The surface that the binder covers on this target, a DUF1071 domain-containing protein from the Bacteroidota/Chlorobiota group, runs across a β-sheet to neighbouring loops and the start of a helix. The binder is a 69-residue minibinder that lays two helices against it. All structures and binding effects described here are computed, and none has been measured.

Target sequence: MEATHHTLAEIETGPRPLADILKDLARPIPARHLREKKQGSAVLTFCPWYRTQKILDHYTRGHWESRVTGITTSDERVFVTVRVTIHAAEGSFSREATGTERLSVNAYGDPSSNAESMAFRRACAKFGLGLHLYEKED

Starting binder: SEEEDRRELQRLFRQIQQLIRELRRMKKQGASPEAIKKVRRQLHRLIRQFKRVNQRSQRRQARRRRRQQ

This is the structural model for those sequences.
Amino acid sequence: MEATHHTLAEIETGPRPLADILKDLARPIPARHLREKKQGSAVLTFCPWYRTQKILDHYTRGHWESRVTGITTSDERVFVTVRVTIHAAEGSFSREATGTERLSVNAYGDPSSNAESMAFRRACAKFGLGLHLYEKED
Amino acid sequence: SEEEDRRELQRLFRQIQQLIRELRRMKKQGASPEAIKKVRRQLHRLIRQFKRVNQRSQRRQARRRRRQQ
């Protein structure tokens, strides 16, 4: 069970200093991880949740976790709150964010899963991941 | 325990997801307002339960941090 943290390269697999993690997360996301979608008249570039997860795994050496910490609905929308925790050398640091999706019959996929994925990406963005994607829209 | 709370929150989240999926199907299929209200009441009960368990988990964590000083 503890072996899931790869004792063979413990020095190279241990928690990293927070500043180093944050510096790496702030790097522009390589284009191969990005997707585009329409939102109204604009085209949005984003990193899908599963690729965001891989980036987080890489720069934290797997020392992170997430959990759903909130869910509620209105008549038209679902809201999901996710907390992402990074376990750095100095200790654990958390950021929370809320995602939302319409409940209407026209929504793609599963609304609660879509809201969860948005919350996850937004929480990761509070650690700096993918922020460059938002800078063009002052 | 904290681990028990975590597992219960995951279970409740999955149940809530299932009810949201059911509501979408019912609305797409034109289910009666009465049938929809019944499922929404169940959904609200589960959401309240999720909030209670999450609040309990957060209070437990806060107490543990205070004792570790």

Each mutant is made from, and compared with, the reference, meaning the best design so far.

The first mutant is Phe13Tyr, in binder helix 1, and computed binding goes up. The phenylalanine lies against the target's Val68, Ile71, Val80 and Glu116. Tyrosine gives up Val80, keeps the others and hydrogen-bonds to Glu116. Its hydroxyl probably suits a spot where nonpolar surface borders a carboxylate. This mutant becomes the reference.

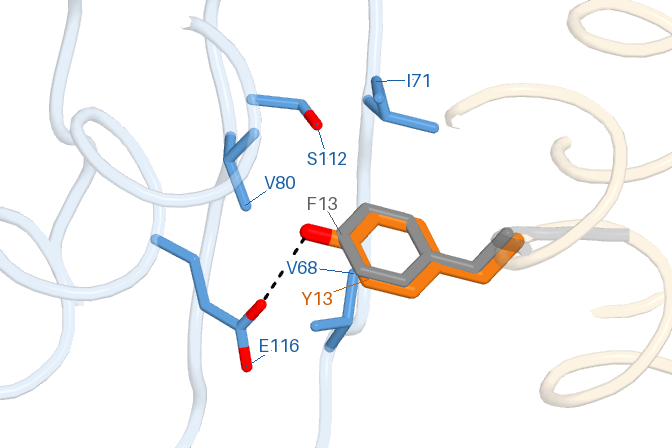
Phe13Tyr near the target's Val68, Ile71 and Glu116, with the old side chain gray, the new one orange and target residues blue. Only one of the repeated predictions is pictured each time, with dashes for its possible hydrogen bonds; only those that persist from model to model count as bonds in the text.

With Tyr13Thr and Lys28Leu, both in helix 1, computed binding falls sharply. Threonine still meets the target's Val68 and Ile71 but loses Glu116, while leucine gives up the lysine's glancing contact with the target's Val105. Nearby hydrogen bonds also rearrange. Losing the ring is the likelier cause, though the pair leaves that open.

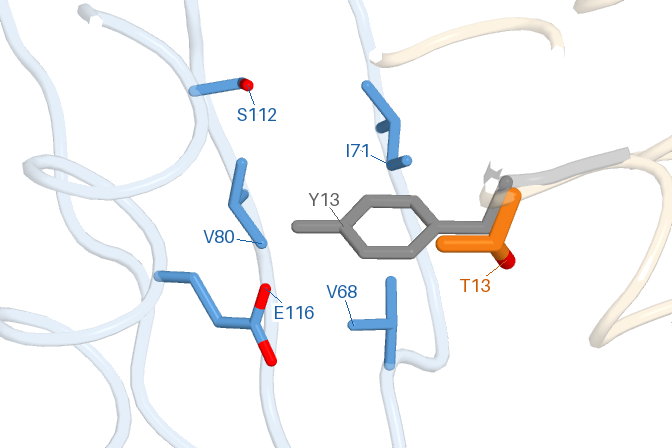
Tyr13Thr with the target's Val68, Ile71 and Glu116.

Phe50Trp, in helix 2, sends computed binding down. Both rings cover the target strand from Val68 to Ile71, but with tryptophan the binder's Ile47 leaves the target's Thr72, and the binder's Asn54 loses its backbone hydrogen bond to Thr69. The larger ring may hold its neighbours off the strand.

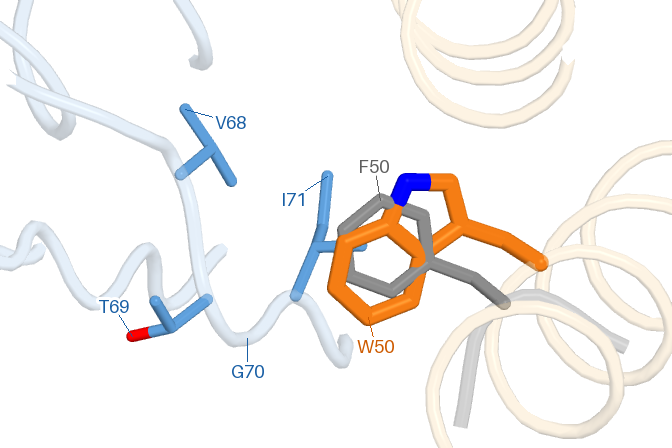
Phe50Trp over the target's Val68, Thr69, Gly70 and Ile71.

Computed binding also goes down with Ile47Tyr, a turn earlier in helix 2. Isoleucine rests on the target's Thr72, whereas tyrosine spreads over Ile71 to Thr73 and hydrogen-bonds to Thr73. The binder's Phe50, however, loses the target's Ile71. The new contacts may come at the cost of a better-placed neighbour.

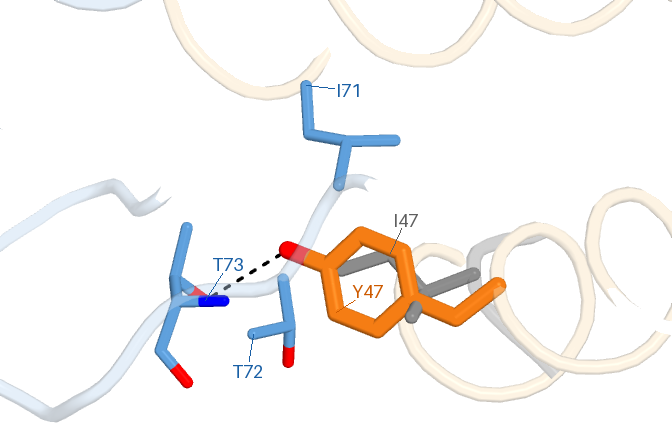
Ile47Tyr beside the target's Ile71, Thr72 and Thr73.

Next is Phe50Ala, and computed binding drops steeply. The binder can no longer be placed reliably on the target. A methyl group presumably cannot replace a ring lying across the target's Gly70, where the lack of a side chain leaves room for a flat partner.

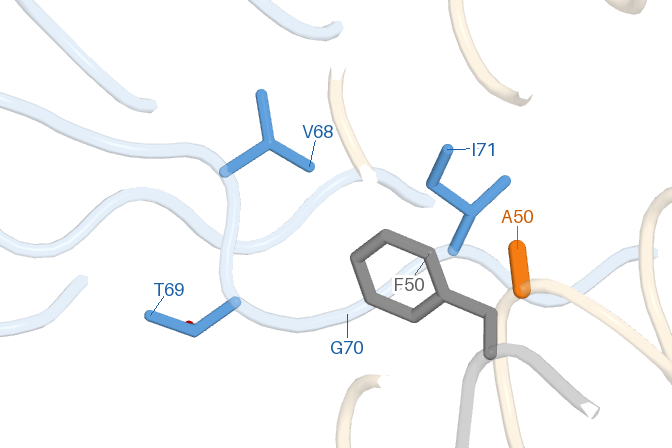
Phe50Ala with the target's Val68 to Ile71.

Arg6Tyr and Gln17Phe, both in helix 1, together take computed binding far down. In the reference, Arg6 sits near the target's like-charged Arg67, and Gln17 hydrogen-bonds to the target's Ser112. Phenylalanine cannot make that bond, but the mutant's position on the target is too uncertain to read, and neither mutation can be singled out.

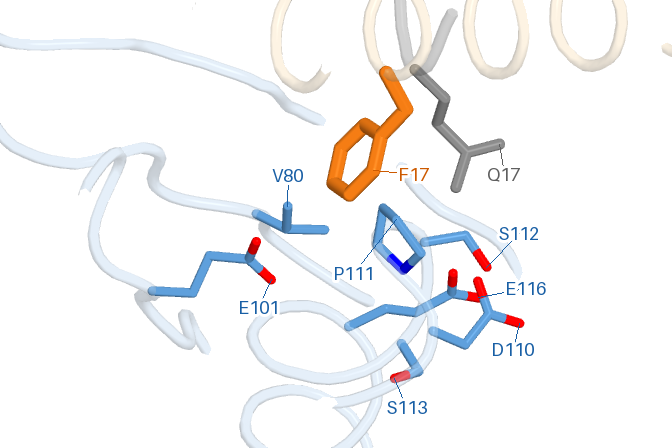
Gln17Phe near the target's Ser112, Ser113 and Glu116.

For Ile20Phe in helix 1 with Phe50Arg in helix 2, computed binding goes down a long way. Ile20 only skims the target's Ile71, Thr73, Val78, Leu103 and Ser112, while Phe50 covers the strand. No dependable binding mode emerges for the mutant. Swapping that ring for a charge is a plausible cause, given the alanine result, but crowding at position 20 could contribute.

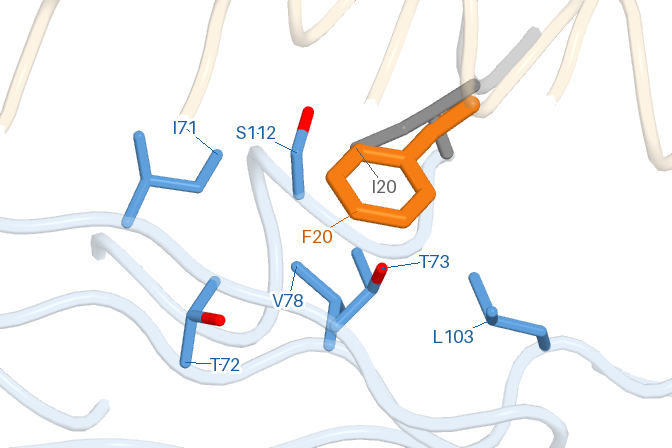
Ile20Phe, laid onto the reference's pose, among the target's Ile71, Thr73, Val78, Leu103 and Ser112.

Lys51Gln, in helix 2, leaves computed binding about level. The lysine just brushes the target's Thr72, and glutamine makes no lasting contact, so the charge seems dispensable. The reference keeps Lys51.

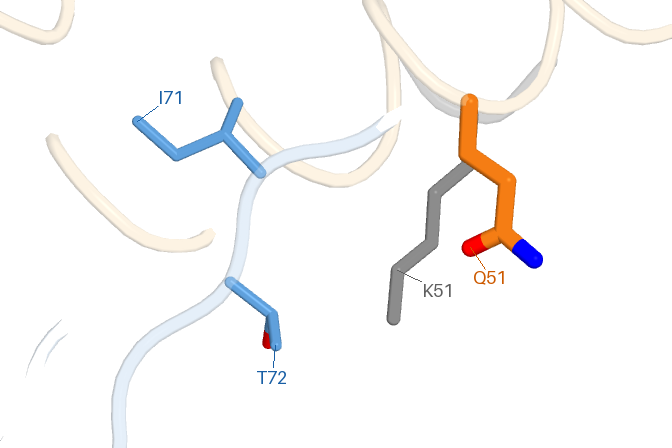
Lys51Gln near the target's Ile71 and Thr72.

With Lys51Ser, computed binding goes down sharply. Serine, like glutamine, makes no persistent contact with the target, so the contacts do not explain the difference. One possibility is that serine supports the helix less well than lysine or glutamine.

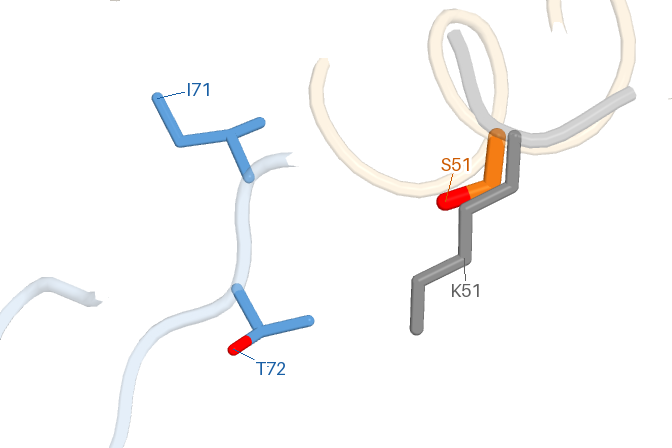
Lys51Ser near the target's Ile71 and Thr72.

Ile20Val in helix 1 and Gln58Glu in helix 2 together bring computed binding up. Valine trades the isoleucine's scattered light contacts for a seat against the target's Pro111. Gln58 only grazes the target's Glu96, whereas glutamate forms salt bridges with the target's Arg67 and Arg83, despite the like charge of Glu96 nearby. The binder's Lys27 also gains a hydrogen bond to the target's Asp75 backbone, and its Asn54 gains one to Arg67. Charge pairing and a neater fit could both help, and their shares are unknown. Both mutations join Tyr13 in the new reference.

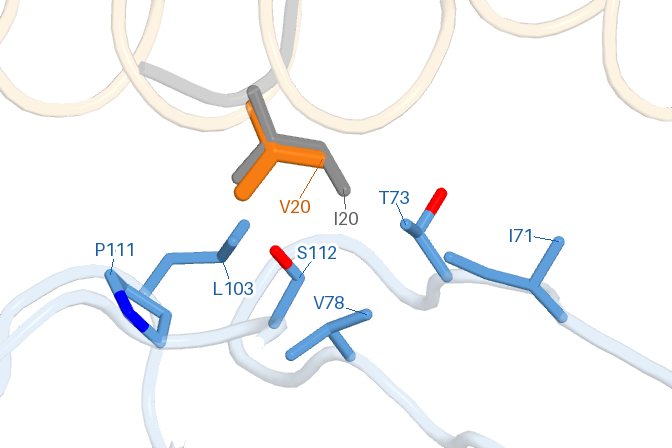
Ile20Val with the target's Ile71, Val78, Leu103, Pro111 and Ser112.

When Gln17Phe is combined with Arg40Lys in helix 2, computed binding goes down. Phenylalanine exchanges the hydrogen bond to the target's Ser112 for nonpolar contact with Val78 and Val80. Lysine replaces the arginine's salt bridge to the target's Asp75 with a backbone hydrogen bond. Despite some new contacts elsewhere, the binder's Tyr13, Val20 and Arg21 lose close contact with the target's Glu116, Pro111 and Asp110, respectively. Helix 1 may have shifted, though either mutation could account for the decline.

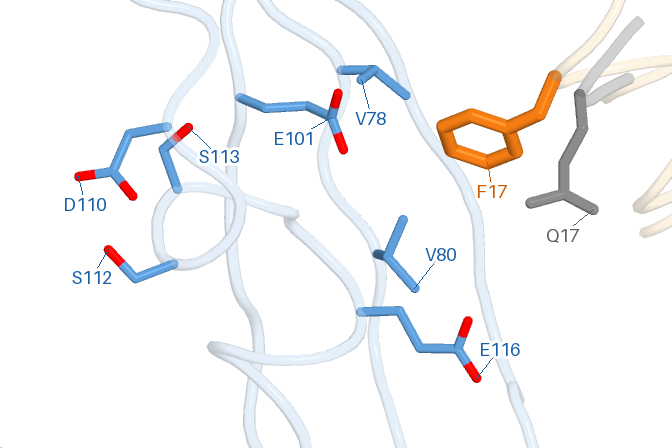
Gln17Phe among the target's Val78, Val80, Ser112 and Glu116.

Leu9Asp, in helix 1, lowers computed binding. Both side chains only skirt the target's Arg67, so no salt bridge appears, and the binder's Asn54 loses its hydrogen bonds to the target's Arg67 and Thr69. The effect may be indirect, since aspartate is poorer than leucine at supporting a helix and packing within a bundle.

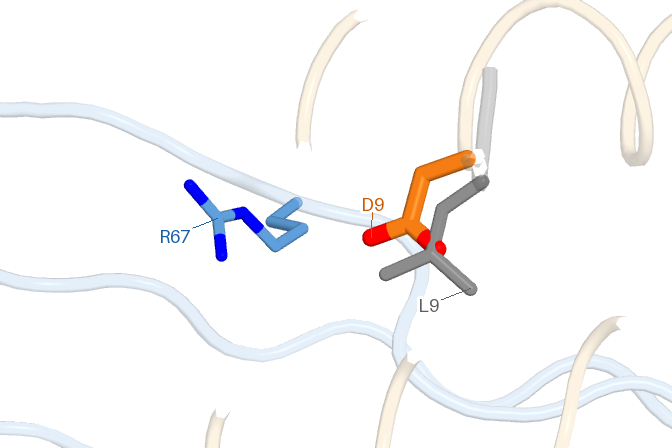
Leu9Asp near the target's Arg67.

Phe50Trp is tried on the current reference, and computed binding goes down again. Tryptophan covers the same target residues as phenylalanine, this time without costing neighbouring contacts. Displaced neighbours therefore cannot be the whole explanation, and the ring itself may simply fit the strand less well.

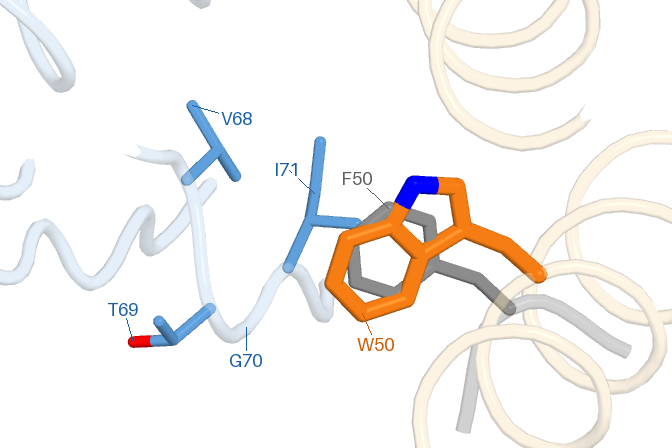
Phe50Trp against the target's Val68 to Ile71.

Tyr13Val with Glu58Tyr gives a large fall in computed binding. The pair removes the ring and hydroxyl that meet the target's Val68, Ile71 and Glu116, along with the carboxylate that pairs with its Arg67 and Arg83. The modelled binder finds no clear resting place, and the two losses cannot be separated.

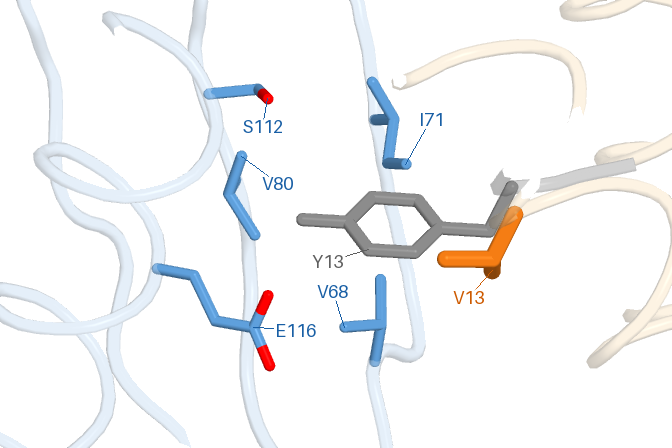
Tyr13Val with the target's Val68, Ile71 and Glu116.

Computed binding holds about steady with Gln17Lys. The glutamine's hydrogen bond to the target's Ser112 gives way to simple contact with the same residue. That bond thus appears inessential, at least when another long, polar side chain takes the place. Gln17 stays in the reference.

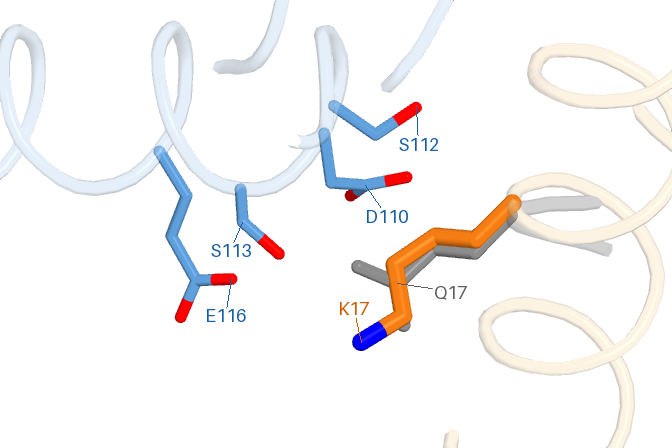
Gln17Lys near the target's Asp110, Ser112, Ser113 and Glu116.

Arg40Lys together with Phe50Trp moves computed binding down. Lysine keeps the salt bridge to the target's Asp75 here, but not the arginine's snug contact. Tryptophan again covers the strand, and the binder's Asn54 loses its hydrogen bond to the target's Thr69 backbone. Because tryptophan alone lowers computed binding, this says little about lysine.

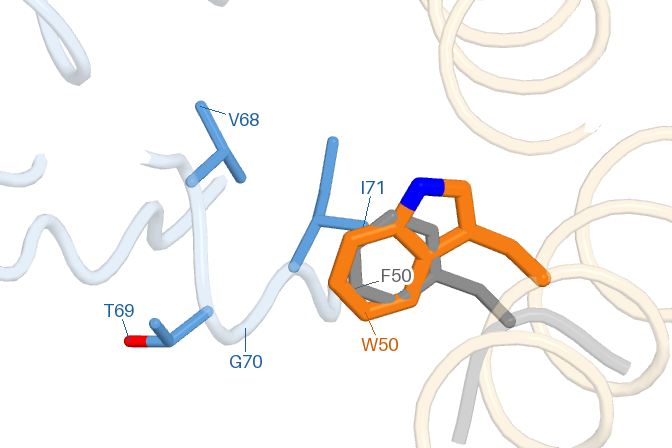
Phe50Trp beside the target's Val68, Thr69, Gly70 and Ile71.

Ser57Gln, in helix 2, makes no appreciable difference to computed binding. Both side chains sit at the fringe of the target's Arg67, and the extra length finds no new partner. The reference is unchanged.

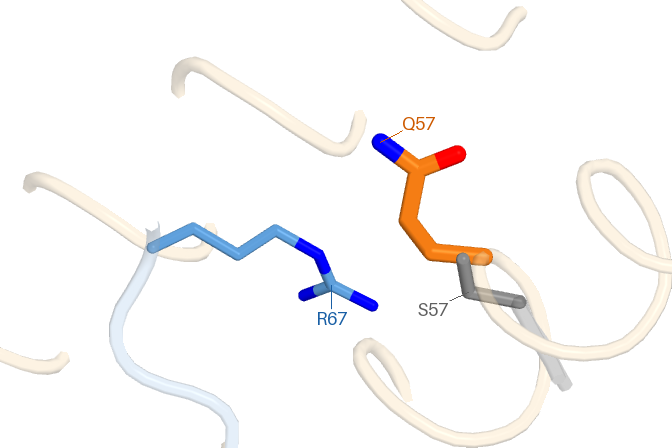
Ser57Gln near the target's Arg67.

The best design overall carries Phe13Tyr, Ile20Val and Gln58Glu. Its computed binding is far above that of the starting binder, and its interface is predicted with confidence.

Final binder: SEEEDRRELQRLYRQIQQLVRELRRMKKQGASPEAIKKVRRQLHRLIRQFKRVNQRSERRQARRRRRQQ

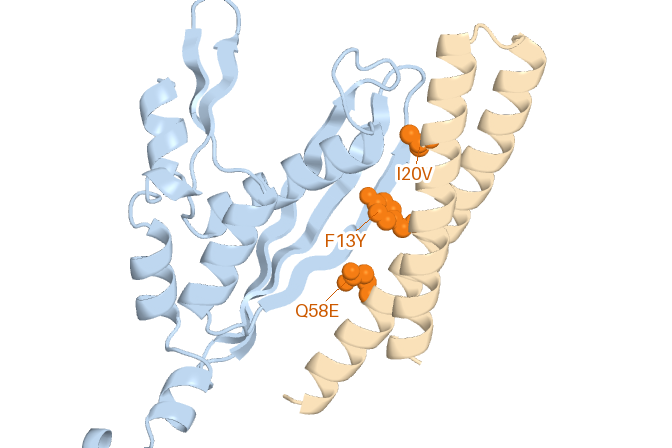
The final complex, with the target pale blue, the binder pale orange and the side chains that differ from the start as orange spheres.

Against this target, the predictions favor an aromatic ring from each binder helix at the strand running from Val68 to Ile71. Binder position 13 does best with tyrosine, which also hydrogen-bonds to the target's Glu116. Position 50 does best with phenylalanine, as tryptophan costs computed binding and alanine costs much more. Beside them, the favored design has compact aliphatic residues, Val20 at the target's Pro111 and Ile47 at its Thr72, and a glutamate at 58 facing the target's Arg67 and Arg83. The support for Val20 and Glu58 applies to them as a pair.

Around this core, the modelled interface uses the binder's Arg21 and Arg40 to pair with the target's Asp110 and Asp75, Arg24 to bind the loop backbone from Val105 to Gly109, and Asn54 to hydrogen-bond with Arg67 and Thr69, though none of these is tested alone. Binder position 17 accepts glutamine or lysine, 51 lysine or glutamine, and 57 serine or glutamine. The predictions argue against tyrosine at 47, aspartate at 9 and serine at 51. They also disfavor small residues at 13 and phenylalanine at 17, although those appear only alongside other mutations.